# Reading a minibinder's interface with a bacterial DUF192 protein

The starting design is a 63-residue minibinder that rests a loop and its second helix against the target, a bacterial DUF192 domain-containing protein.

Target: MGRIFLALAFMFFAFVARADEAQPMRLPVDKEQLTFITSTGNKINFALEVADTDEARVRGLMWRTDFPKDRAMIFILGEMRRIVMWMQNTPLPLDMVFLDDKGRVVAIHENAVPFSENLISSEVPAAYAVELLAGTVKRTGIKVGDRAIHRVICGECRS

Starting binder: PTEEIKAVKAEIAELKAELGLKADQPTFVAPLDGDWTPEEQAKIKRIMRLEIKLHNLEKAAAQ

The predicted pose of the binder on its target:
Amino acid sequence: MGRIFLALAFMFFAFVARADEAQPMRLPVDKEQLTFITSTGNKINFALEVADTDEARVRGLMWRTDFPKDRAMIFILGEMRRIVMWMQNTPLPLDMVFLDDKGRVVAIHENAVPFSENLISSEVPAAYAVELLAGTVKRTGIKVGDRAIHRVICGECRS
Amino acid sequence: PTEEIKAVKAEIAELKAELGLKADQPTFVAPLDGDWTPEEQAKIKRIMRLEIKLHNLEKAAAQ
Repeated sequence: MGRIFLALAFMFFAFVARADEAQPMRLPVDKEQLTFITSTGNKINFALEVADTDEARVRGLMWRTDFPKDRAMIFILGEMRRIVMWMQNTPLPLDMVFLDDKGRVVAIHENAVPFSENLISSEVPAAYAVELLAGTVKRTGIKVGDRAIHRVICGECRS
Repeated sequence: PTEEIKAVKAEIAELKAELGLKADQPTFVAPLDGDWTPEEQAKIKRIMRLEIKLHNLEKAAAQ
């Protein structure tokens, strides 16, 4: 009986070690919500995770399965350029909303395919990408031309 | 692991230079003009995979 328990414990440790390599990143939820203001003046709020380091931008929502529909992740790219994203190691389907340096929505890519390595482009210059659960853009009515407001969206806060 | 980390960092830097990106520039950007050619897209994807590998190597080395 004791030999069987030792073998099982060793197997569980090995599985946990491999799961740690695939563990999702969870960034702190910012104290300020991200707010989209639609053309009709409606306000749509998300609790926000901010990806502003190389590691955070690379990992994003990889291996994440626990992302609430009122949560967003913003990627800070630091300059106005076309942005490319992908869904490598990303099990949740996502909507991607691209913002210019003033927080205007300039492009939207809905229903990004889980695990796809195809590059998704903003097609136009943007300074931020916002990832949401797929279907959020349709549910909320966020459109190109809408405005996003948050303290990290500032065209002049770079040194 | 240190030699592998250095080699991965060097390959990322070389690929960025081939794409006209600065060493500290995020990988998730395109040139200001034109579209990525298929060859450039392959380099971007290579960089993204190498950055995941680098993260895993650095995490393992910190243990």

In the binder's loop, Phe28 and Ala30 form backbone-to-backbone hydrogen bonds with target Val84 and Arg82. Along its helix, Lys45 and Met48 lie against target Trp86 and Leu119, and Arg49 forms a salt bridge with target Glu117. Farther along, binder Ile52 and His55 reach the target surface spanning Glu55 to Met62.

All structures and shifts in binding here come from prediction, not measurement. Each mutant alters the binder and is compared with the best design so far, from which it is made.

## The loop and second helix

Problem: How does changing isoleucine 44 to tyrosine and isoleucine 52 to tryptophan alter recognition of the target?

Solution: Predicted recognition is about the same. Position 44 still only grazes target Leu119, while Trp52 keeps target Met62 but loses Val58. Binder Trp36 gains packing and Asp35 loses its salt bridge to target Arg82, so gains may offset losses. Neither change is kept.

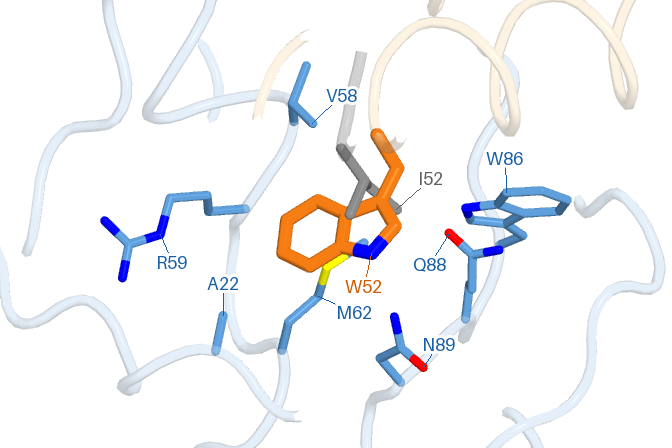
Isoleucine 52 to tryptophan near target Val58 and Met62, with the old side chain gray, the new one orange and target residues blue. Each close-up shows one of several predicted models, with close polar atoms joined by dashes; some don't hold up in repeat predictions, and the text doesn't count them.

Problem: Does changing proline 31 to isoleucine and tryptophan 36 to leucine leave binding intact?

Solution: No, predicted binding suffers. Pro31's backbone originally hydrogen-bonds to target Arg82, while Trp36 has no consistent partner. The mutant cannot be placed reliably, leaving the cause unclear.

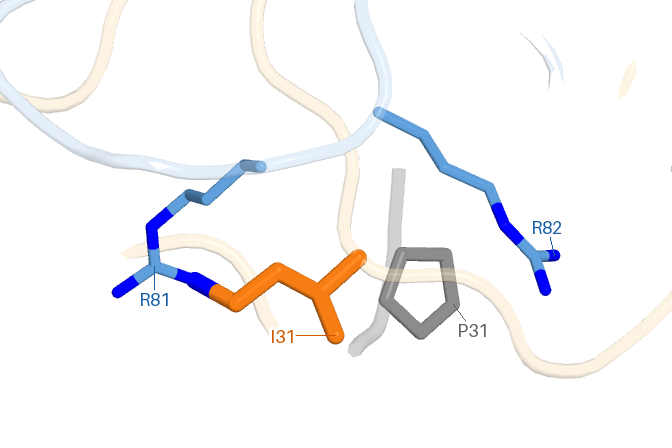
Proline 31 to isoleucine beside target Arg81 and Arg82.

Problem: Tag the mutant combining aspartate 33 to tryptophan and methionine 48 to isoleucine: better, worse or tie?

Solution: Worse, by prediction. Beforehand, Asp33 skims target Arg82 and Met48 contacts target Trp86 and Leu119. Branched isoleucine may fit that patch poorly, but the mutant's placement is uncertain and either change could be responsible.

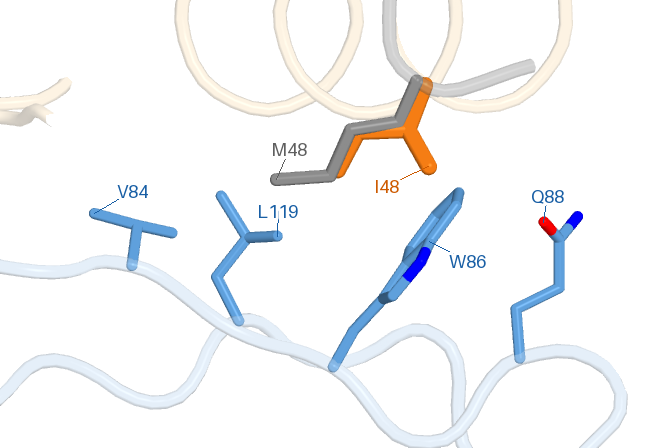
Methionine 48 to isoleucine near target Trp86 and Leu119.

Problem: In your opinion, does changing phenylalanine 28 to glycine push affinity up or down?

Solution: Up, as computed, making this the best design so far. The ring's packing against target Arg57 and Val58 disappears, but the backbone bond to Val84 survives. Binder Thr27 and Ala30 now reach target Val58 and Val84, suggesting that glycine lets the loop settle more snugly.

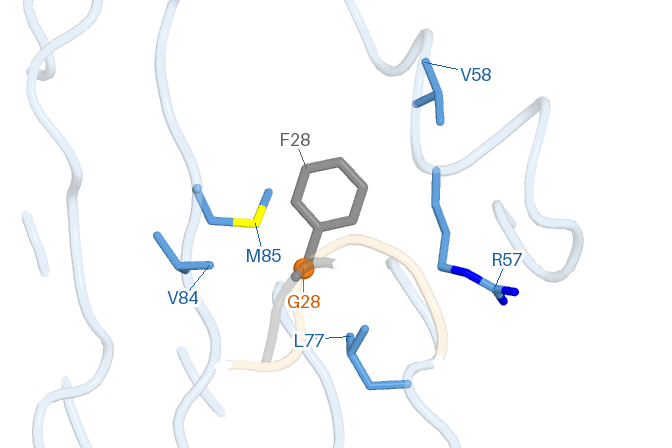
Phenylalanine 28 to glycine among target Arg57, Val58 and Val84.

## Around target Val84 and Trp86

Problem: What happens to recognition on changing aspartate 35 to histidine and lysine 45 to valine?

Solution: Predicted recognition worsens greatly. His35 removes a like-charge pairing with target Glu123 but hardly engages Arg82. Val45 retains target Leu119 and loses Trp86. Losing lysine's long reach may be the cost, though neither change is tested alone.

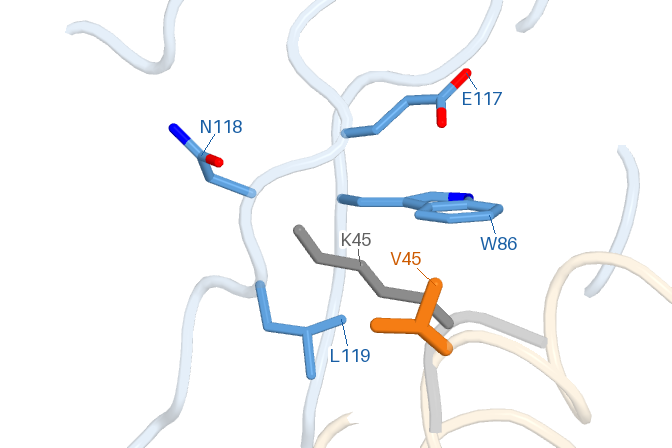
Lysine 45 to valine near target Trp86 and Leu119.

Problem: Is binding preserved on changing glycine 28 to tyrosine?

Solution: No, it is predicted to be severely impaired. Gly28 pairs with target Val84's backbone, whereas the mutant finds no dependable bound arrangement. A bulky ring probably interferes with the loop's fit.

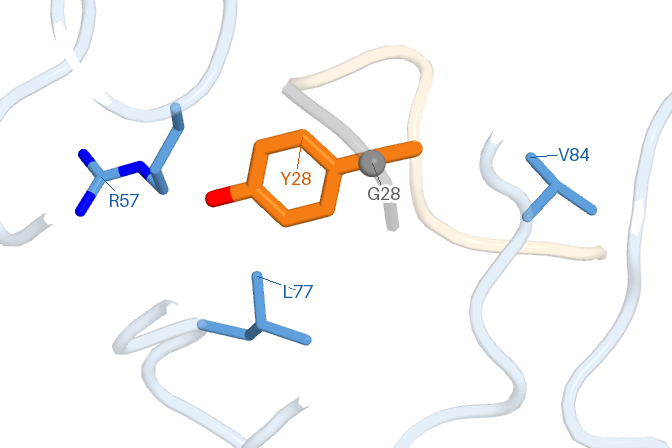
Glycine 28 to tyrosine beside target Arg57, Leu77 and Val84.

Problem: Is changing tryptophan 36 to phenylalanine better, worse or a tie?

Solution: A predicted tie, so tryptophan stays. In the best design so far, Trp36 contacts target Arg82, Val84, Leu119 and Ser121. Phenylalanine keeps the hydrophobic pair, Val84 and Leu119, which may be the part that matters.

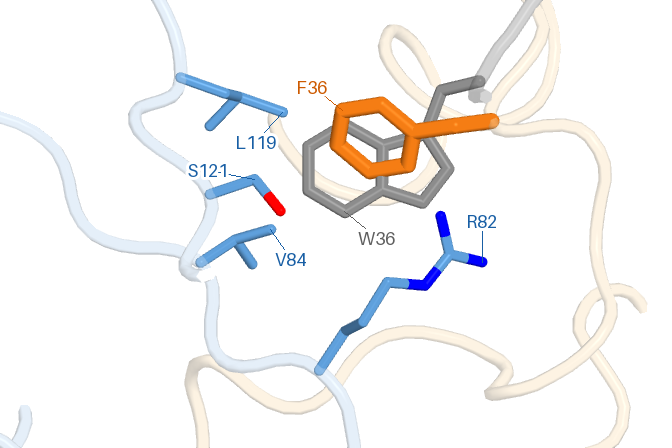
Tryptophan 36 to phenylalanine near target Val84 and Leu119.

Problem: Which way does changing methionine 48 to leucine move affinity?

Solution: Down, in the prediction. Methionine touches both target Met85 and Trp86, but leucine reaches only Trp86. The shorter, branched chain seems to fill this hydrophobic site less well.

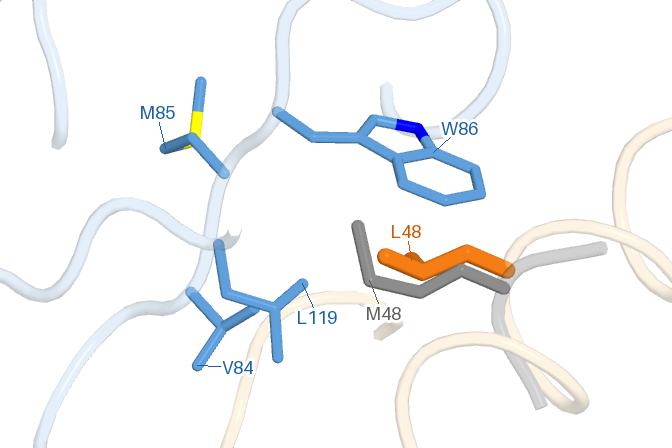
Methionine 48 to leucine beside target Met85 and Trp86.

Problem: How does changing leucine 32 to lysine and methionine 48 to tryptophan affect recognition?

Solution: Predicted recognition improves, and both changes carry forward. Trp48 keeps target Met85 and Trp86 and adds Val58, Val84 and Leu119. Lys32 trades packing against target Arg81 for a backbone hydrogen bond to Arg82. The broad ring plausibly buries more hydrophobic surface, but the credit belongs to the pair.

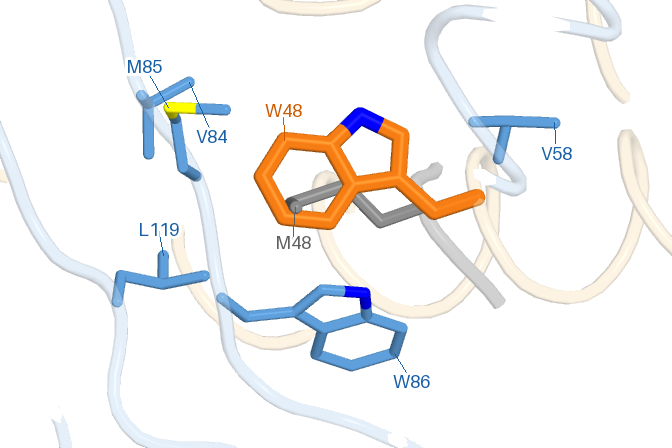
Methionine 48 to tryptophan among target Val58, Val84, Met85, Trp86 and Leu119.

## The charged edges and their neighbours

Problem: Does changing arginine 49 to isoleucine and histidine 55 to leucine leave binding intact?

Solution: No, modelled binding weakens. Ile49 forfeits the salt bridge to target Glu117 and most contact with Trp86. Leu55 stays against target Arg59 but loses the hydrogen bond to Glu55. These acidic target residues likely prefer polar partners.

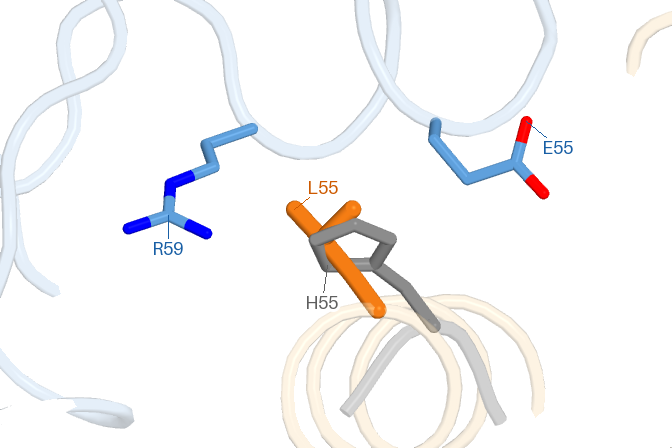
Histidine 55 to leucine near target Glu55 and Arg59.

Problem: Choose better, worse or tie for glycine 28 to aspartate with lysine 45 to glutamate.

Solution: Far worse, by prediction. Gly28 and Lys45 hydrogen-bond to the backbones of target Val84 and Glu117, respectively, but the mutant has no trustworthy placement. Loop crowding and repulsion from target Glu117 are both possible causes.

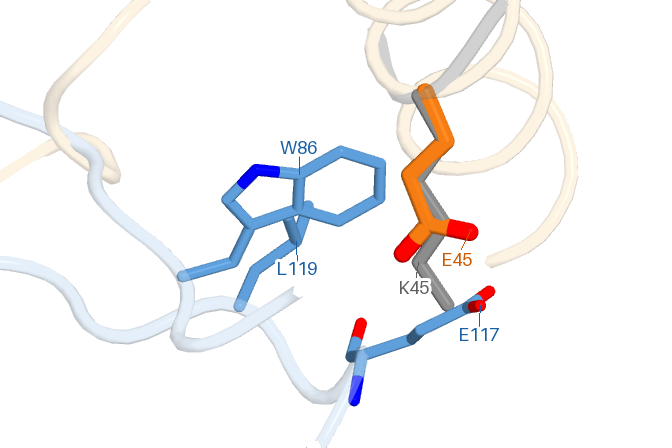
Lysine 45 to glutamate, overlaid on the earlier design's pose, near target Trp86 and Glu117.

Problem: Would you expect affinity to rise or fall on changing alanine 30 to glutamate and tryptophan 48 to methionine?

Solution: Computed affinity falls sharply. Glu30 keeps its backbone bonds and adds a salt bridge to target Arg82 and a hydrogen bond to Ser121. Met48, however, retains only target Trp86 from tryptophan's broad patch. The added polar contacts apparently cannot repay that loss.

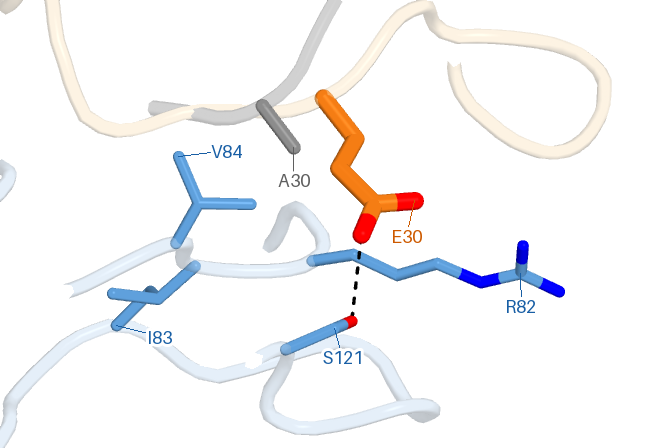
Alanine 30 to glutamate beside target Arg82, Val84 and Ser121.

Problem: How does recognition respond to changing threonine 27 to valine and tryptophan 36 to lysine?

Solution: It is predicted to worsen greatly. Thr27 hydrogen-bonds to target Asp54, and Trp36 covers target Val84, Leu119 and Ser121. The mutant's position is unresolved, but removing a hydroxyl or putting charge on a hydrophobic patch could each hurt.

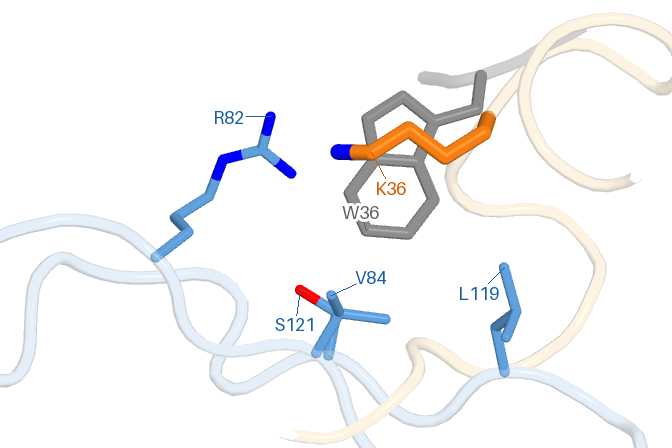
Tryptophan 36 to lysine, overlaid on the earlier design's pose, near target Val84 and Leu119.

## Beside the target's helix

Problem: Does binding hold up on changing isoleucine 52 to leucine?

Solution: Yes, predicted binding improves, and Leu52 joins the best design so far. It keeps target Val58 and Met62 and also reaches Trp63, perhaps because it branches farther from the backbone. Binder His55 exchanges its hydrogen bond to target Glu55 for packing against Asp54 and Val58.

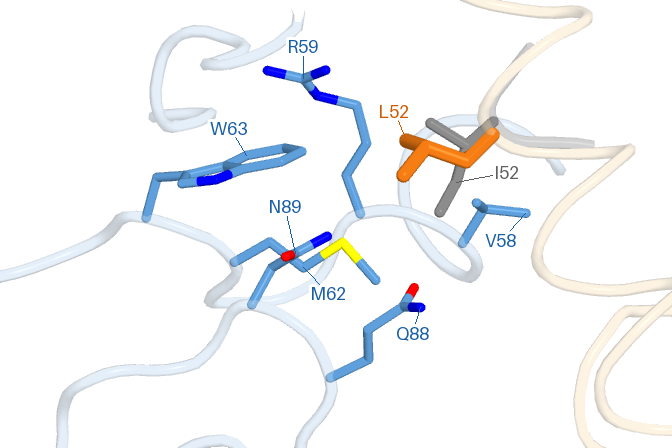
Isoleucine 52 to leucine among target Val58, Met62 and Trp63.

Problem: Label proline 26 to methionine as better, worse or a tie.

Solution: Worse, as modelled. Both residues lie against target Arg57 and Leu77, so the contacts do not explain the drop.

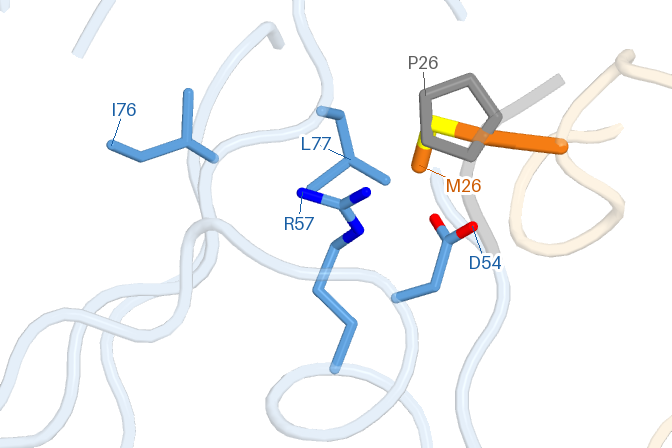
Proline 26 to methionine near target Arg57 and Leu77.

## Along the paired backbones

Problem: Does changing alanine 30 to leucine and isoleucine 44 to asparagine push affinity up or down?

Solution: Neither, the prediction suggests, and the changes are not kept. Leu30 preserves the backbone bonds and adds packing against target Val84, while Asn44 gives up target Leu119. The effects may cancel.

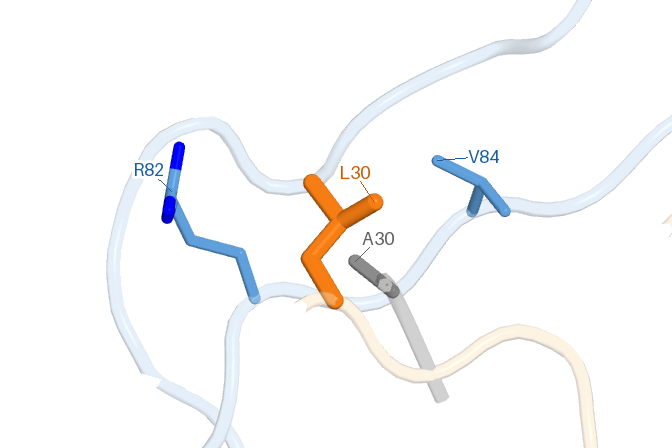
Alanine 30 to leucine beside target Arg82 and Val84.

Problem: How does changing glycine 28 to valine alter recognition?

Solution: Predicted recognition becomes much worse. The backbone bond to target Val84 remains, but binder Thr27 leaves target Val58, and binder Trp36 leaves target Val84 and Leu119. A branched side chain here appears to unsettle the wider loop.

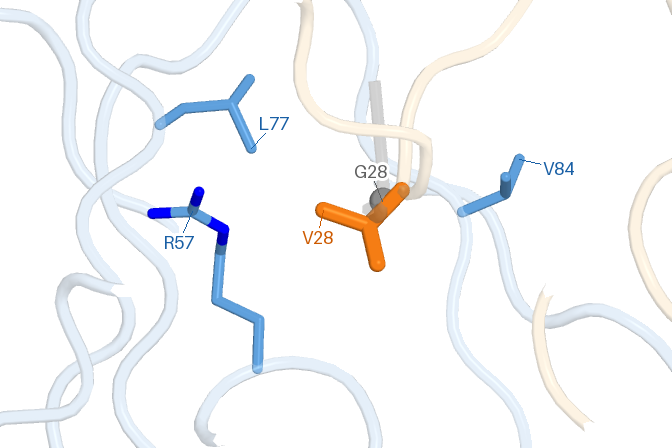
Glycine 28 to valine near target Arg57, Leu77 and Val84.

Problem: Does changing proline 26 to alanine leave binding intact?

Solution: Yes, predicted binding is essentially untouched, and proline stays. Alanine keeps target Arg57 and Leu77. Given methionine's result, compactness may matter more here than proline's ring.

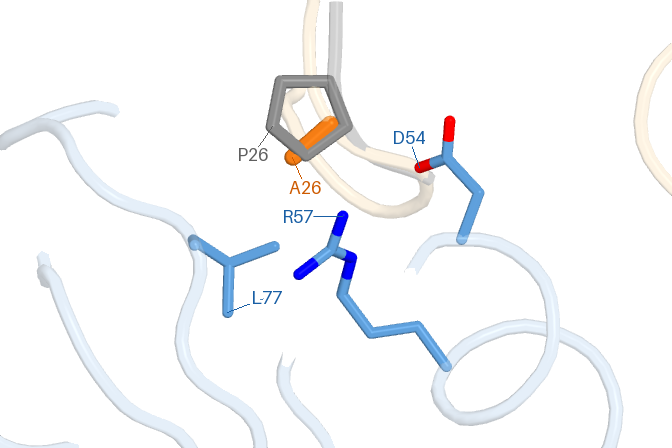
Proline 26 to alanine beside target Arg57 and Leu77.

Problem: Tag glycine 28 to leucine with aspartate 33 to tyrosine: better, worse or tie?

Solution: Far worse, as computed. Leu28 keeps the backbone bond and adds packing against target Arg57, Leu77 and Met85, while position 33 still only brushes target Arg82. These contacts do not explain the loss, though it fits the preference for glycine at 28.

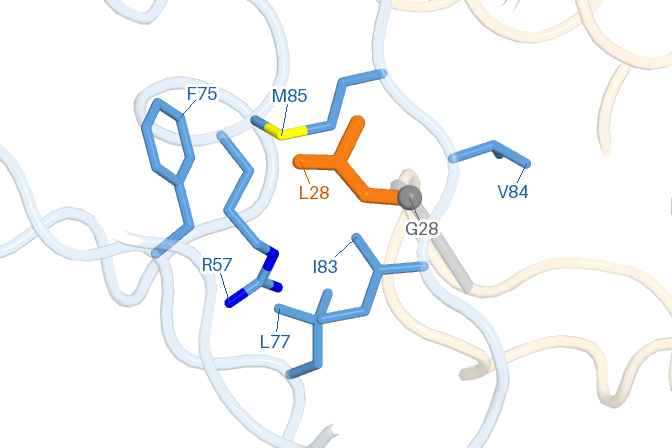
Glycine 28 to leucine among target Arg57, Leu77, Val84 and Met85.

## The whole interface

The best design overall combines phenylalanine 28 to glycine, leucine 32 to lysine, methionine 48 to tryptophan and isoleucine 52 to leucine. Its interface is confidently modelled, and its predicted binding is far better than the starting design's.

Final binder: PTEEIKAVKAEIAELKAELGLKADQPTGVAPKDGDWTPEEQAKIKRIWRLELKLHNLEKAAAQ

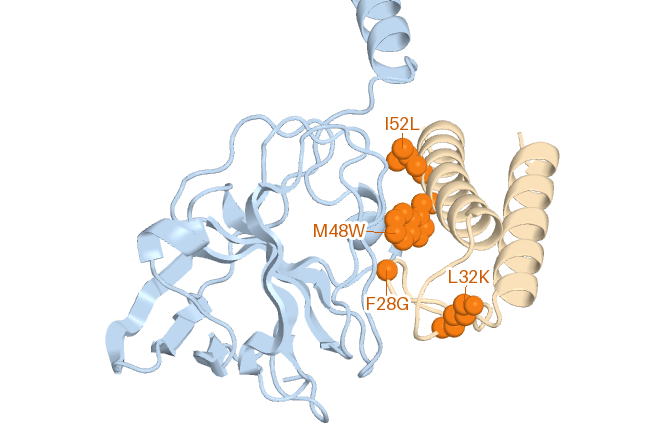
The final complex, with the target pale blue, the binder pale orange and side chains that differ from the start as orange spheres.

The predictions favor a binder loop that pairs its backbone with target Arg82 and Val84 through positions 30 and 28. Glycine suits 28 best, proline or alanine suits 26, and an aromatic ring at 36 covers target Val84 and Leu119.

On the binder's helix, they favor broad hydrophobic coverage from tryptophan at 48, introduced alongside Lys32, and leucine at 52 against target Val58, Met62 and Trp63. Paired changes also suggest keeping binder Lys45 and Arg49 near target Glu117, and polar Thr27 and His55 near target Asp54 and Glu55.

They argue against adding a side chain at binder position 28, placing methionine at 26 or shrinking 48 and, less directly, against lysine at 36 or valine or glutamate at 45. Extra contacts alone are no guarantee of stronger predicted binding: the loop and helix need to fit the target together.